Fitting a nanobody to a phosphatase surface

Charged side chains lie among hydrophobic ones at this site on a low molecular weight protein tyrosine phosphatase family protein from Betaproteobacteria. How can a binder cover such a mixture, when shedding water rewards some groups and costs others? Every structure and binding outcome here is a computer prediction, not a measurement.

The target: MPTDLINVLFICGKNRWRSQTAEQMFAGHPDIACASASLSHDVDVAVTGELLEWAELIFVMEPEHKDKLSDRFKDHLRGKRVVCLGILDHYKYMDPALVKLLRIKVPPHLPGGGQVY

The starting nanobody, our first working design: QVQLQESGGGLEQAGDSLRLSCAASGLTSSTIFTGWFRQAPGKEREFVAYILLVGGNTYYTNSVKGRFTISRDNAKNTVYLQMNSLKPEDTAVYYCARSRSLVGLTLAEGYDYWGQGTQVTVSS

The predicted pose of the binder on its target:
């Protein structure tokens, strides 16, 4: 079988707490490879053009993250699916309420995914 | 289906240098999180360094900082560990590993794919 992994990137704006939580939750998914990064330069893993070119499916947390990503990296987003989850910066890493939101909002976009109610 | 092969191990004198290589095949475009671990006789496997193959971010355990350098050649699907100023305490089997995620990259449990190891021995 050829490689079937989908490269998934989760992006936050200022910190990586929401994106790292998503990465932790979905790291074991059999059909994806995933990473988390921030649009801030003051983090351990910042968004770069190279990371965006690696990604095939990109999740941002807020609409302004999508706008900022497009403004700074538009040539690297060609052909990429960018999904905004609508999750505000109210959560620390692995907050149970954040986990619940991610469990609902992310799977419909993943390989083999569907809507969850 | 990632296959990893370490090479470059050998016997060295303290103070010498050695360069390890880790060649990868399979799922290499997706598995961009690569690290080196080592295991001395009678000890648990311990983290040495990792690199992100995109962006080039690196991280080192304290005992090797300033002496070891992890690097990449993405065209050859190969990661290197340059080990300078070798000490007898660096004696171990060195393993490369790759992960599908950034989760737990300083822990062996954070890696999905492993090589079979290459022996490095440093004599006084």
């Amino acid at each position: 079988m050829p490689t079937d992994l989908i490269n998934v990137l989760f992006i936050c704006g200022k910190n990586r707490w929401r994106s790292q939580t998503a990465e932790q939750m979905f790291a074991g998914h059999p059909d994806i490879a995933c990473a988390s990064a921030s649009l801030s330069h003051d983090v351990d893993v910042a968004v770069t053009g190279e990371l965006l070119e690696w990604a095939e499916l990109i999740f941002v947390m807020e609409p302004e993250h999508k706008d900022k990503l497009s403004d700074r990296f538009k040539d690297h987003l060609r052909g990429k699916r960018v999904v905004c989850l609508g999750i505000l910066d109210h959560y620390k890493y692995m907050d149970p309420a954040l986990v619940k939101l991610l469990r609902i909002k992310v799977p419909p976009h993943l390989p083999g995914g569907g809507q969850v109610y | 289906q990632v296959q990893l092969q370490e090479s470059g191990g050998g016997l060295e004198q303290a103070g010498d240098s050695l360069r390890l290589s880790c060649a990868a095949s399979g799922l290499t475009s997706s598995t961009i999180f690569t690290g080196w671990f080592r295991q001395a006789p009678g000890k648990e496997r311990e983290f040495v360094a990792y690199i992100l193959l995109v962006g080039g971010n690196t991280y080192y355990t304290n005992s090797v900082k300033g002496r070891f350098t992890i690097s990449r050649d993405n065209a050859k699907n190969t990661v290197y560990l340059q080990m300078n100023s070798l000490k007898p305490e660096d004696t171990a089997v060195y393993y490369c590993a790759r992960s599908r995620s950034l989760v737990g990259l300083t822990l062996a449990e954070g890696y999905d794919y492993w090589g079979q190891g290459t022996q490095v021995t440093v004599s006084s």

Numbering runs sequentially along each chain, not by an antibody scheme, and replacements are always in the binder.

Binder I32, in CDR1, rests against target W54, while L102, in CDR3, touches target E23, A35, S36 and V45. Which direction does binding move with I to H at position 32 and L to S at position 102?

Prediction: Sharply downward. No reliable pose emerges, perhaps because hydrophobic contact is lost without enough compensation.

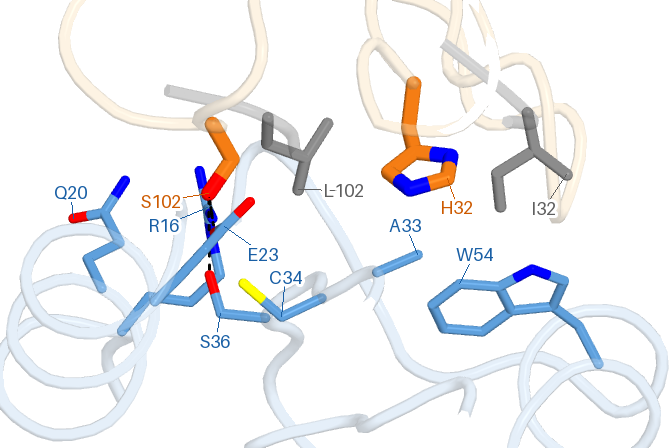
Replacements at 32 and 102 (old side chains gray, new orange) near target E23 and W54 (blue). The close-ups each come from a single predicted structure, whose polar contacts are dashed; some don't hold up in repeat predictions, and the text doesn't count them.

The backbone of binder S29 hydrogen-bonds to target W54, which I32 also touches. If you try S to N at position 29 with I to H at position 32, what do you anticipate?

Prediction: A steep decline, with placement uncertain. Disturbing the contacts around that tryptophan may be responsible.

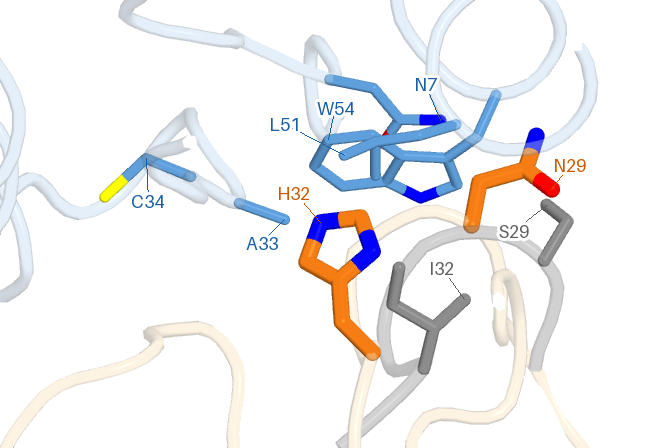
Replacements at 29 and 32, overlaid on the earlier pose, near target N7 and W54.

In CDR2, V54 nestles against target E50 and L51. Is binding enhanced by V to I at position 54?

Prediction: No, greatly diminished. The binder finds no convincing position, so even an extra methylene may crowd this spot.

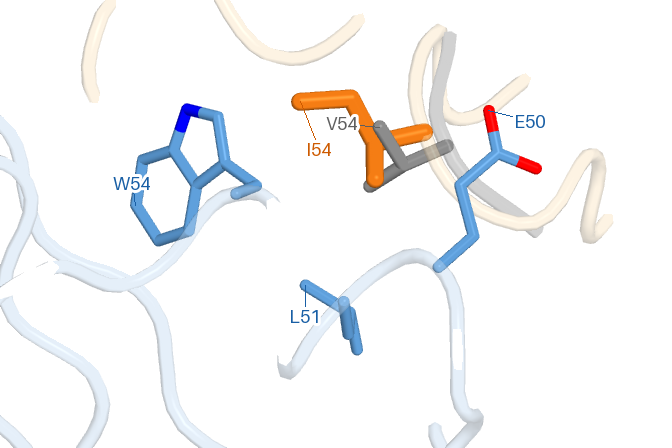
V to I at position 54, beside target E50, L51 and W54.

Binder F33 touches target A35, I32 meets target W54, and L102 covers target E23, A35, S36 and V45. Which way does binding move with I to H at position 32, F to Y at position 33 and L to S at position 102?

Prediction: Upward, and this becomes the working design. The pose shifts. H32 hydrogen-bonds to the backbone of target C34, Y33 to target E23, and S102 to target R16, Q20 and E23. Binder S29 and S30 lose their hydrogen bonds, while S101 gains one to target Q24 and V54 reaches target W54.

Only the tyrosine hydroxyl separates this variant from round one, so it is decisive alongside H32 and S102, plausibly by completing a polar network around the target's glutamate.

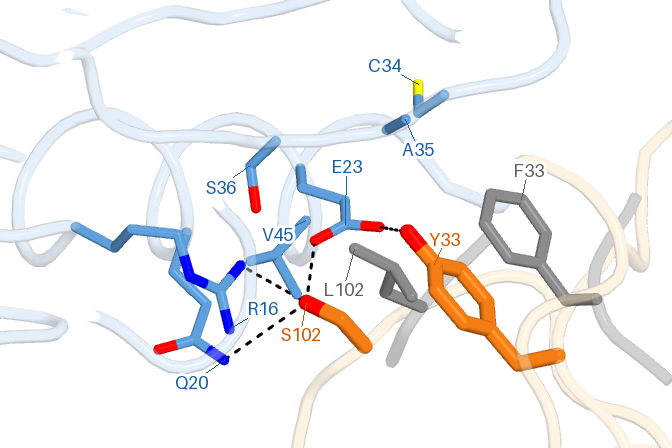
Replacements at 33 and 102, near target R16, Q20 and E23.

Binder S29 now only grazes target L5 and A33. What would you expect from S to F at position 29?

Prediction: A large decline, with no dependable pose. The ring may be too bulky for this edge.

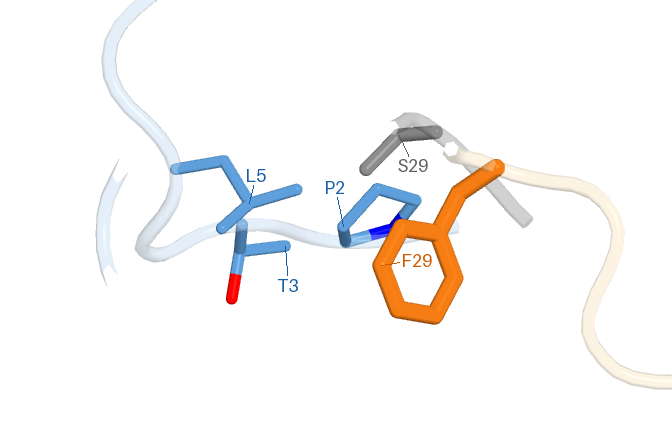
S to F at position 29, near target P2, T3 and L5.

Binder Y33 lies against target E23 and hydrogen-bonds to it. Does Y to H at position 33 enhance binding?

Prediction: No, it falls steeply, and the arrangement is uncertain. Histidine can donate a hydrogen bond but probably lacks the reach.

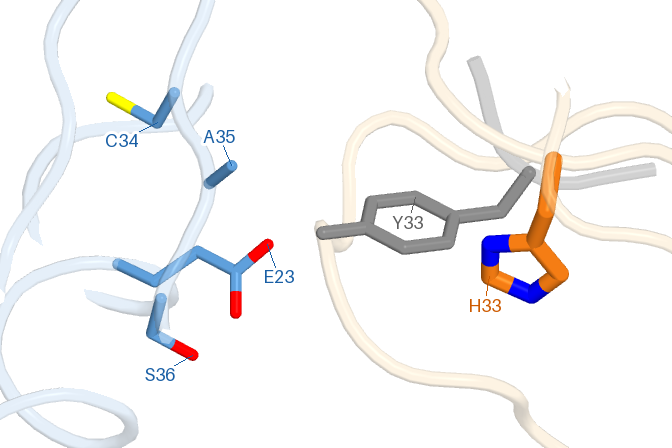
Y to H at position 33, overlaid on the earlier pose, near target E23.

Given that same bond from Y33 to target E23, where does binding go with Y to K at position 33?

Prediction: Far downward, without a settled pose. A flexible positive charge apparently cannot substitute for a hydroxyl held on a rigid ring.

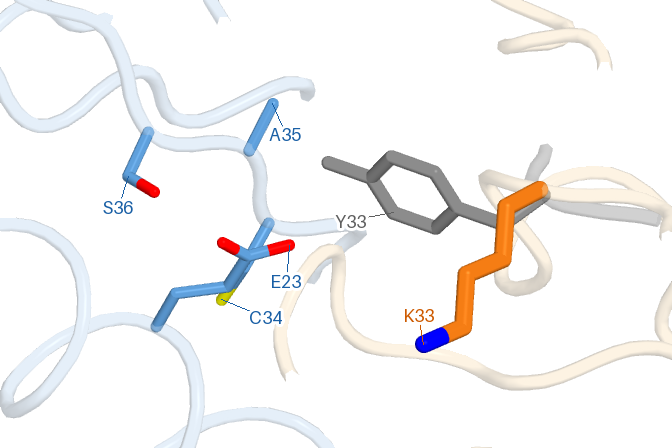
Y to K at position 33, near target E23 and A35.

Binder S101 hydrogen-bonds to target Q24, and S102 to target R16, Q20 and E23. What do you anticipate from S to Y at position 101 with S to I at position 102?

Prediction: A severe decline. No trustworthy complex emerges, and either larger residue could disrupt the polar network.

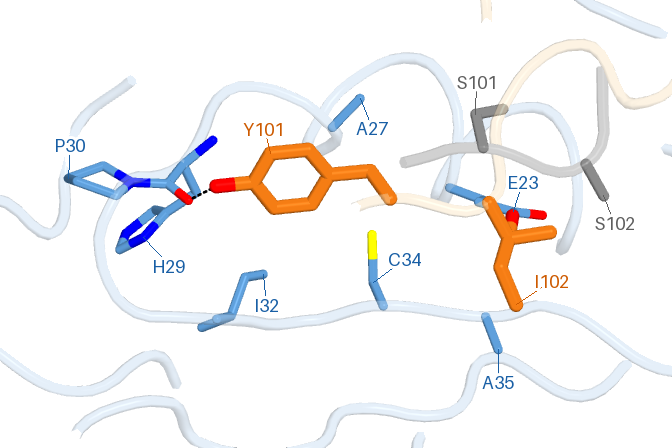
Replacements at 101 and 102, near target E23, A27 and C34.

Binder V54 touches target E50, L51 and W54, while S102 bonds to target R16, Q20 and E23. Is binding enhanced by V to W at position 54 with S to T at position 102?

Prediction: No, much diminished, with the pose unresolved. Threonine keeps a hydroxyl, but its methyl or the bulky tryptophan may not fit.

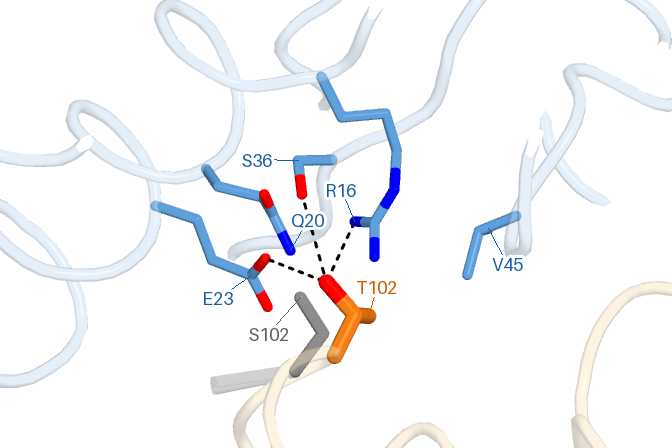
S to T at position 102, near target R16, Q20 and E23.

Binder S30 contacts target A33, and V54 sits against target E50, L51 and W54. Which direction follows from S to G at position 30 with V to R at position 54?

Prediction: Steeply downward, with no clear placement. Glycine may loosen CDR1, or arginine may suit the hydrophobic patch poorly despite the nearby glutamate.

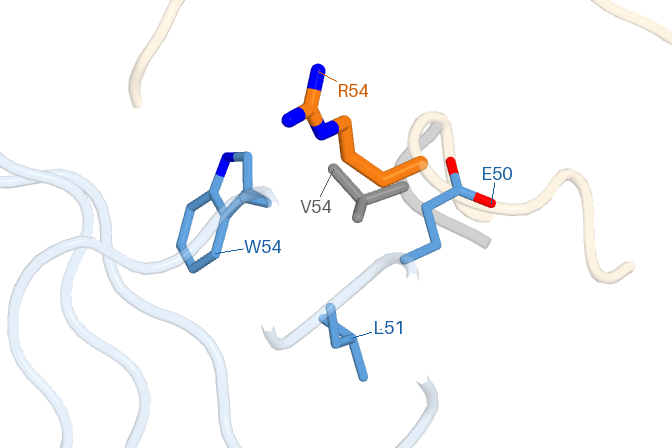
V to R at position 54, overlaid on the earlier pose, near target E50, L51 and W54.

The backbone of binder G55 hydrogen-bonds to target E50, and R100 leans on target A27. If you try G to E at position 55 and R to S at position 100, what happens?

Prediction: Binding declines heavily, and the pose is unreliable. Repulsion from target E50 is plausible, though losing the arginine could also matter.

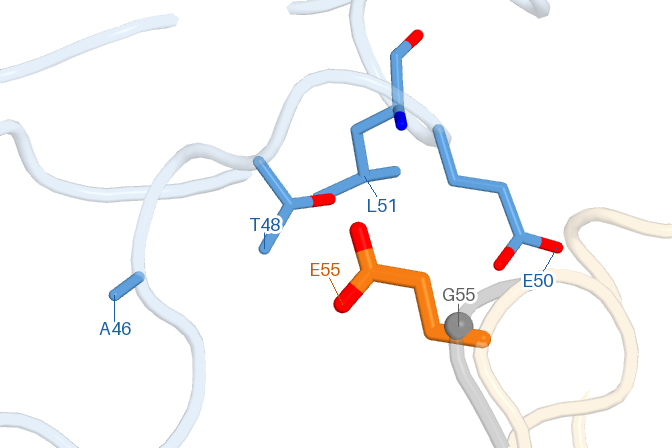
G to E at position 55, overlaid on the earlier pose, near target T48 and E50.

Binder G55 bonds to target E50, S102 bonds to target R16, Q20 and E23, and V103 touches target Q20, Q24 and Y93. Is binding helped by G to N at position 55, S to E at position 102 and V to Y at position 103?

Prediction: No, it drops sharply, leaving no credible pose. A carboxylate beside target E23 is one suspect, but all three replacements add bulk.

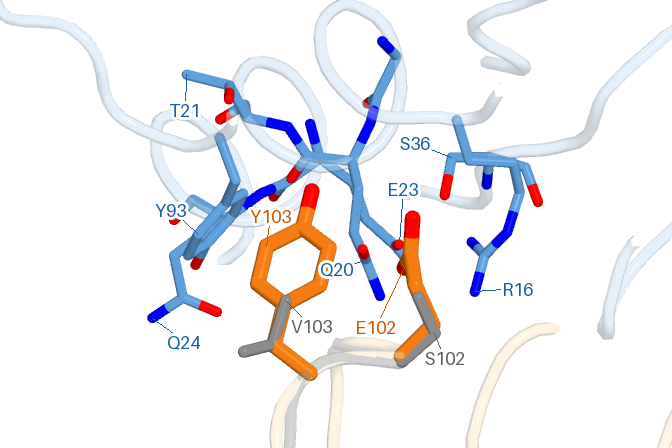
Replacements at 102 and 103, overlaid on the earlier pose, near target Q20, E23 and Y93.

Binder R100 meets target A27, and V103 meets target Q20, Q24 and Y93. Which way does binding move with R to L at position 100 and V to A at position 103?

Prediction: Far downward, with placement in doubt. Alanine may leave a gap, or leucine may be a poor stand-in for arginine.

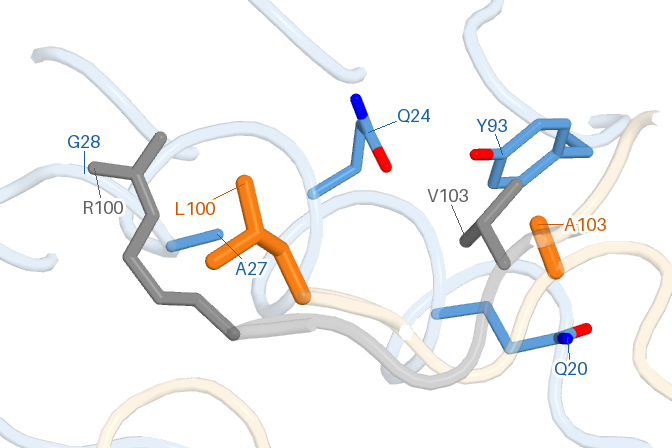
Replacements at 100 and 103, near target Q24, A27 and Y93.

L107, in CDR3, makes no lasting contact with the target. What would you expect from L to R at position 107?

Prediction: An improvement, which joins the working design. Arginine makes no steady contact either, so the contacts do not explain the gain.

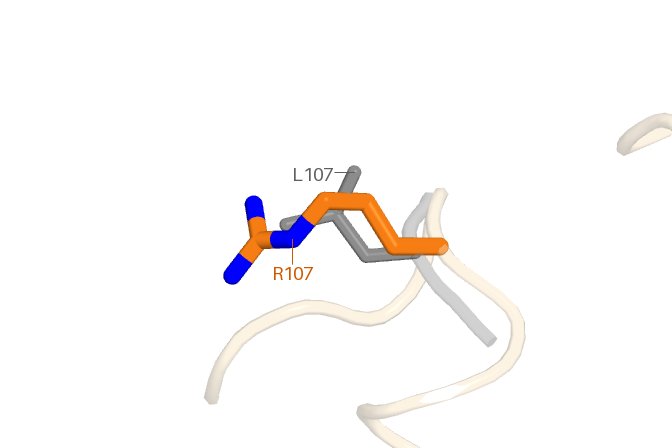
L to R at position 107, with no target residue close enough to draw.

Binder S29 brushes target L5 and A33, and L52 rests on target V45. Is binding enhanced by S to N at position 29 with L to M at position 52?

Prediction: No, greatly diminished. N29 touches target L5, and M52 touches target V45 and L51, but binder S30, H32 and V54 lose their packing against target A33, A35 and E50, respectively. Those losses may outweigh the gains.

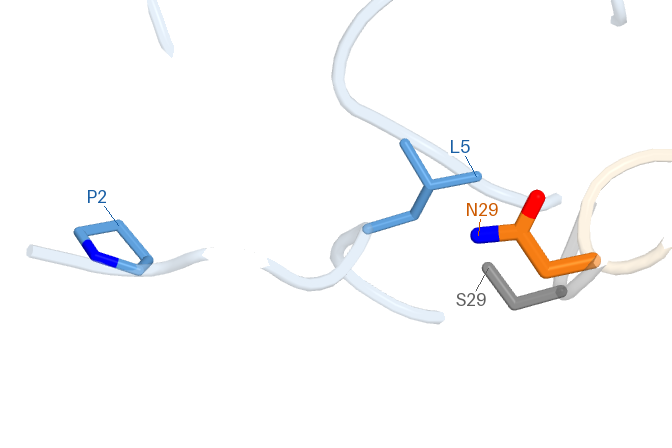
S to N at position 29, near target P2 and L5.

With L52 still against target V45, where does binding go with L to N at position 52?

Prediction: Sharply downward, without a definite pose. A polar amide is probably a poor partner for valine.

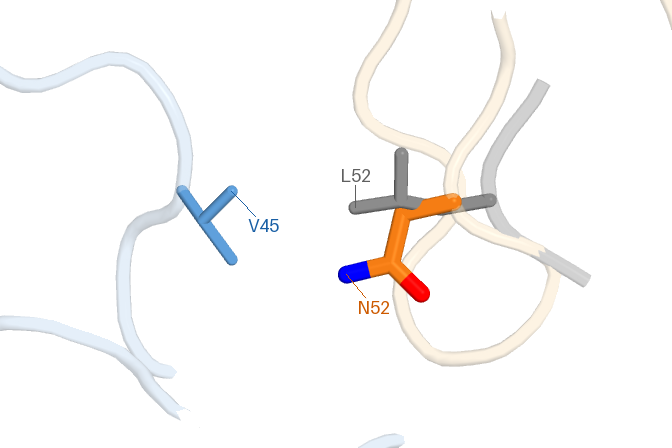
L to N at position 52, beside target V45.

Binder S102 hydrogen-bonds to target R16, Q20 and E23. What do you anticipate from S to I at position 102 alone?

Prediction: A large decline, with no assured pose. Isoleucine likely crowds this polar cluster while offering it no hydroxyl.

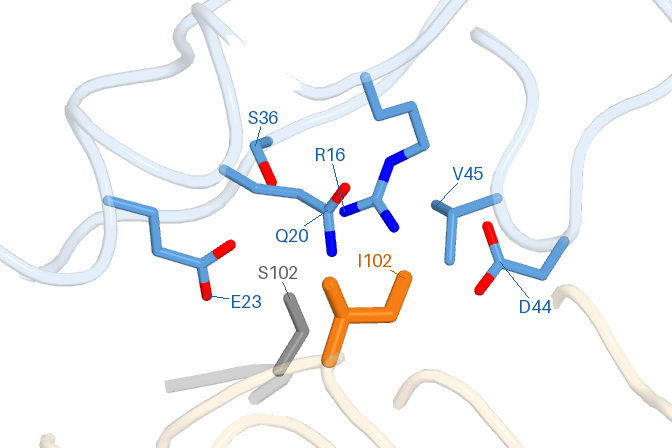
S to I at position 102, near target R16, Q20 and E23.

Binder L52 contacts target V45, while S99, in CDR3, has no consistent target partner. Is binding enhanced by L to M at position 52 with S to G at position 99?

Prediction: Yes, enhanced, and both enter the working design. M52 keeps the contact with target V45, G99 gains no partner, and Y33 loses its packing against target E23 but retains the hydrogen bond. These contacts do not explain the gain, and neither replacement can be credited alone.

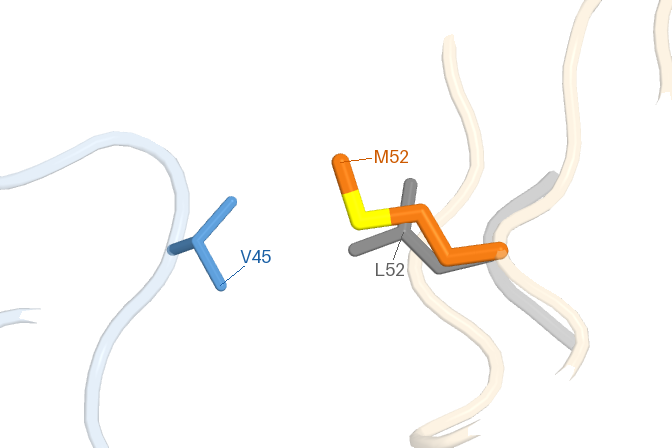
L to M at position 52, beside target V45.

The best design overall carries H32, Y33, M52, G99, S102 and R107. Its interface is confidently modelled, and it is predicted to bind far better than the start: QVQLQESGGGLEQAGDSLRLSCAASGLTSSTHYTGWFRQAPGKEREFVAYIMLVGGNTYYTNSVKGRFTISRDNAKNTVYLQMNSLKPEDTAVYYCARGRSSVGLTRAEGYDYWGQGTQVTVSS

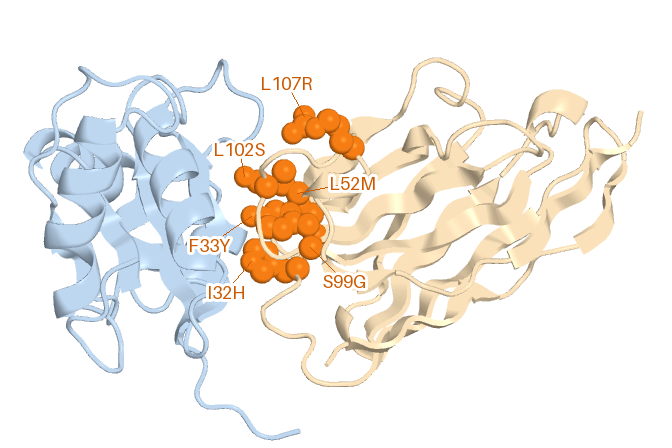
The final complex, target pale blue and binder pale orange, with side chains that differ from the start as orange spheres.

What, then, does this target want? The predictions favor neutral hydrogen-bonding groups around its E23: a tyrosine at binder position 33 and a small serine at 102, supported by H32 against the target backbone and S101 against target Q24. They favor modest hydrophobic side chains nearby, with valines at binder positions 54 and 103 and methionine or leucine at 52. Binder G55 and framework R72 hold target E50 through a backbone hydrogen bond and a salt bridge, N57 bonds to the backbone of target D44, and R100 rests on target A27.

In the binder, the predictions disfavor histidine or lysine at 33, isoleucine at 54 or 102, asparagine at 52 and phenylalanine at 29. They also favor judging replacements in combination, since H32 and S102 together fare well only once Y33 joins them.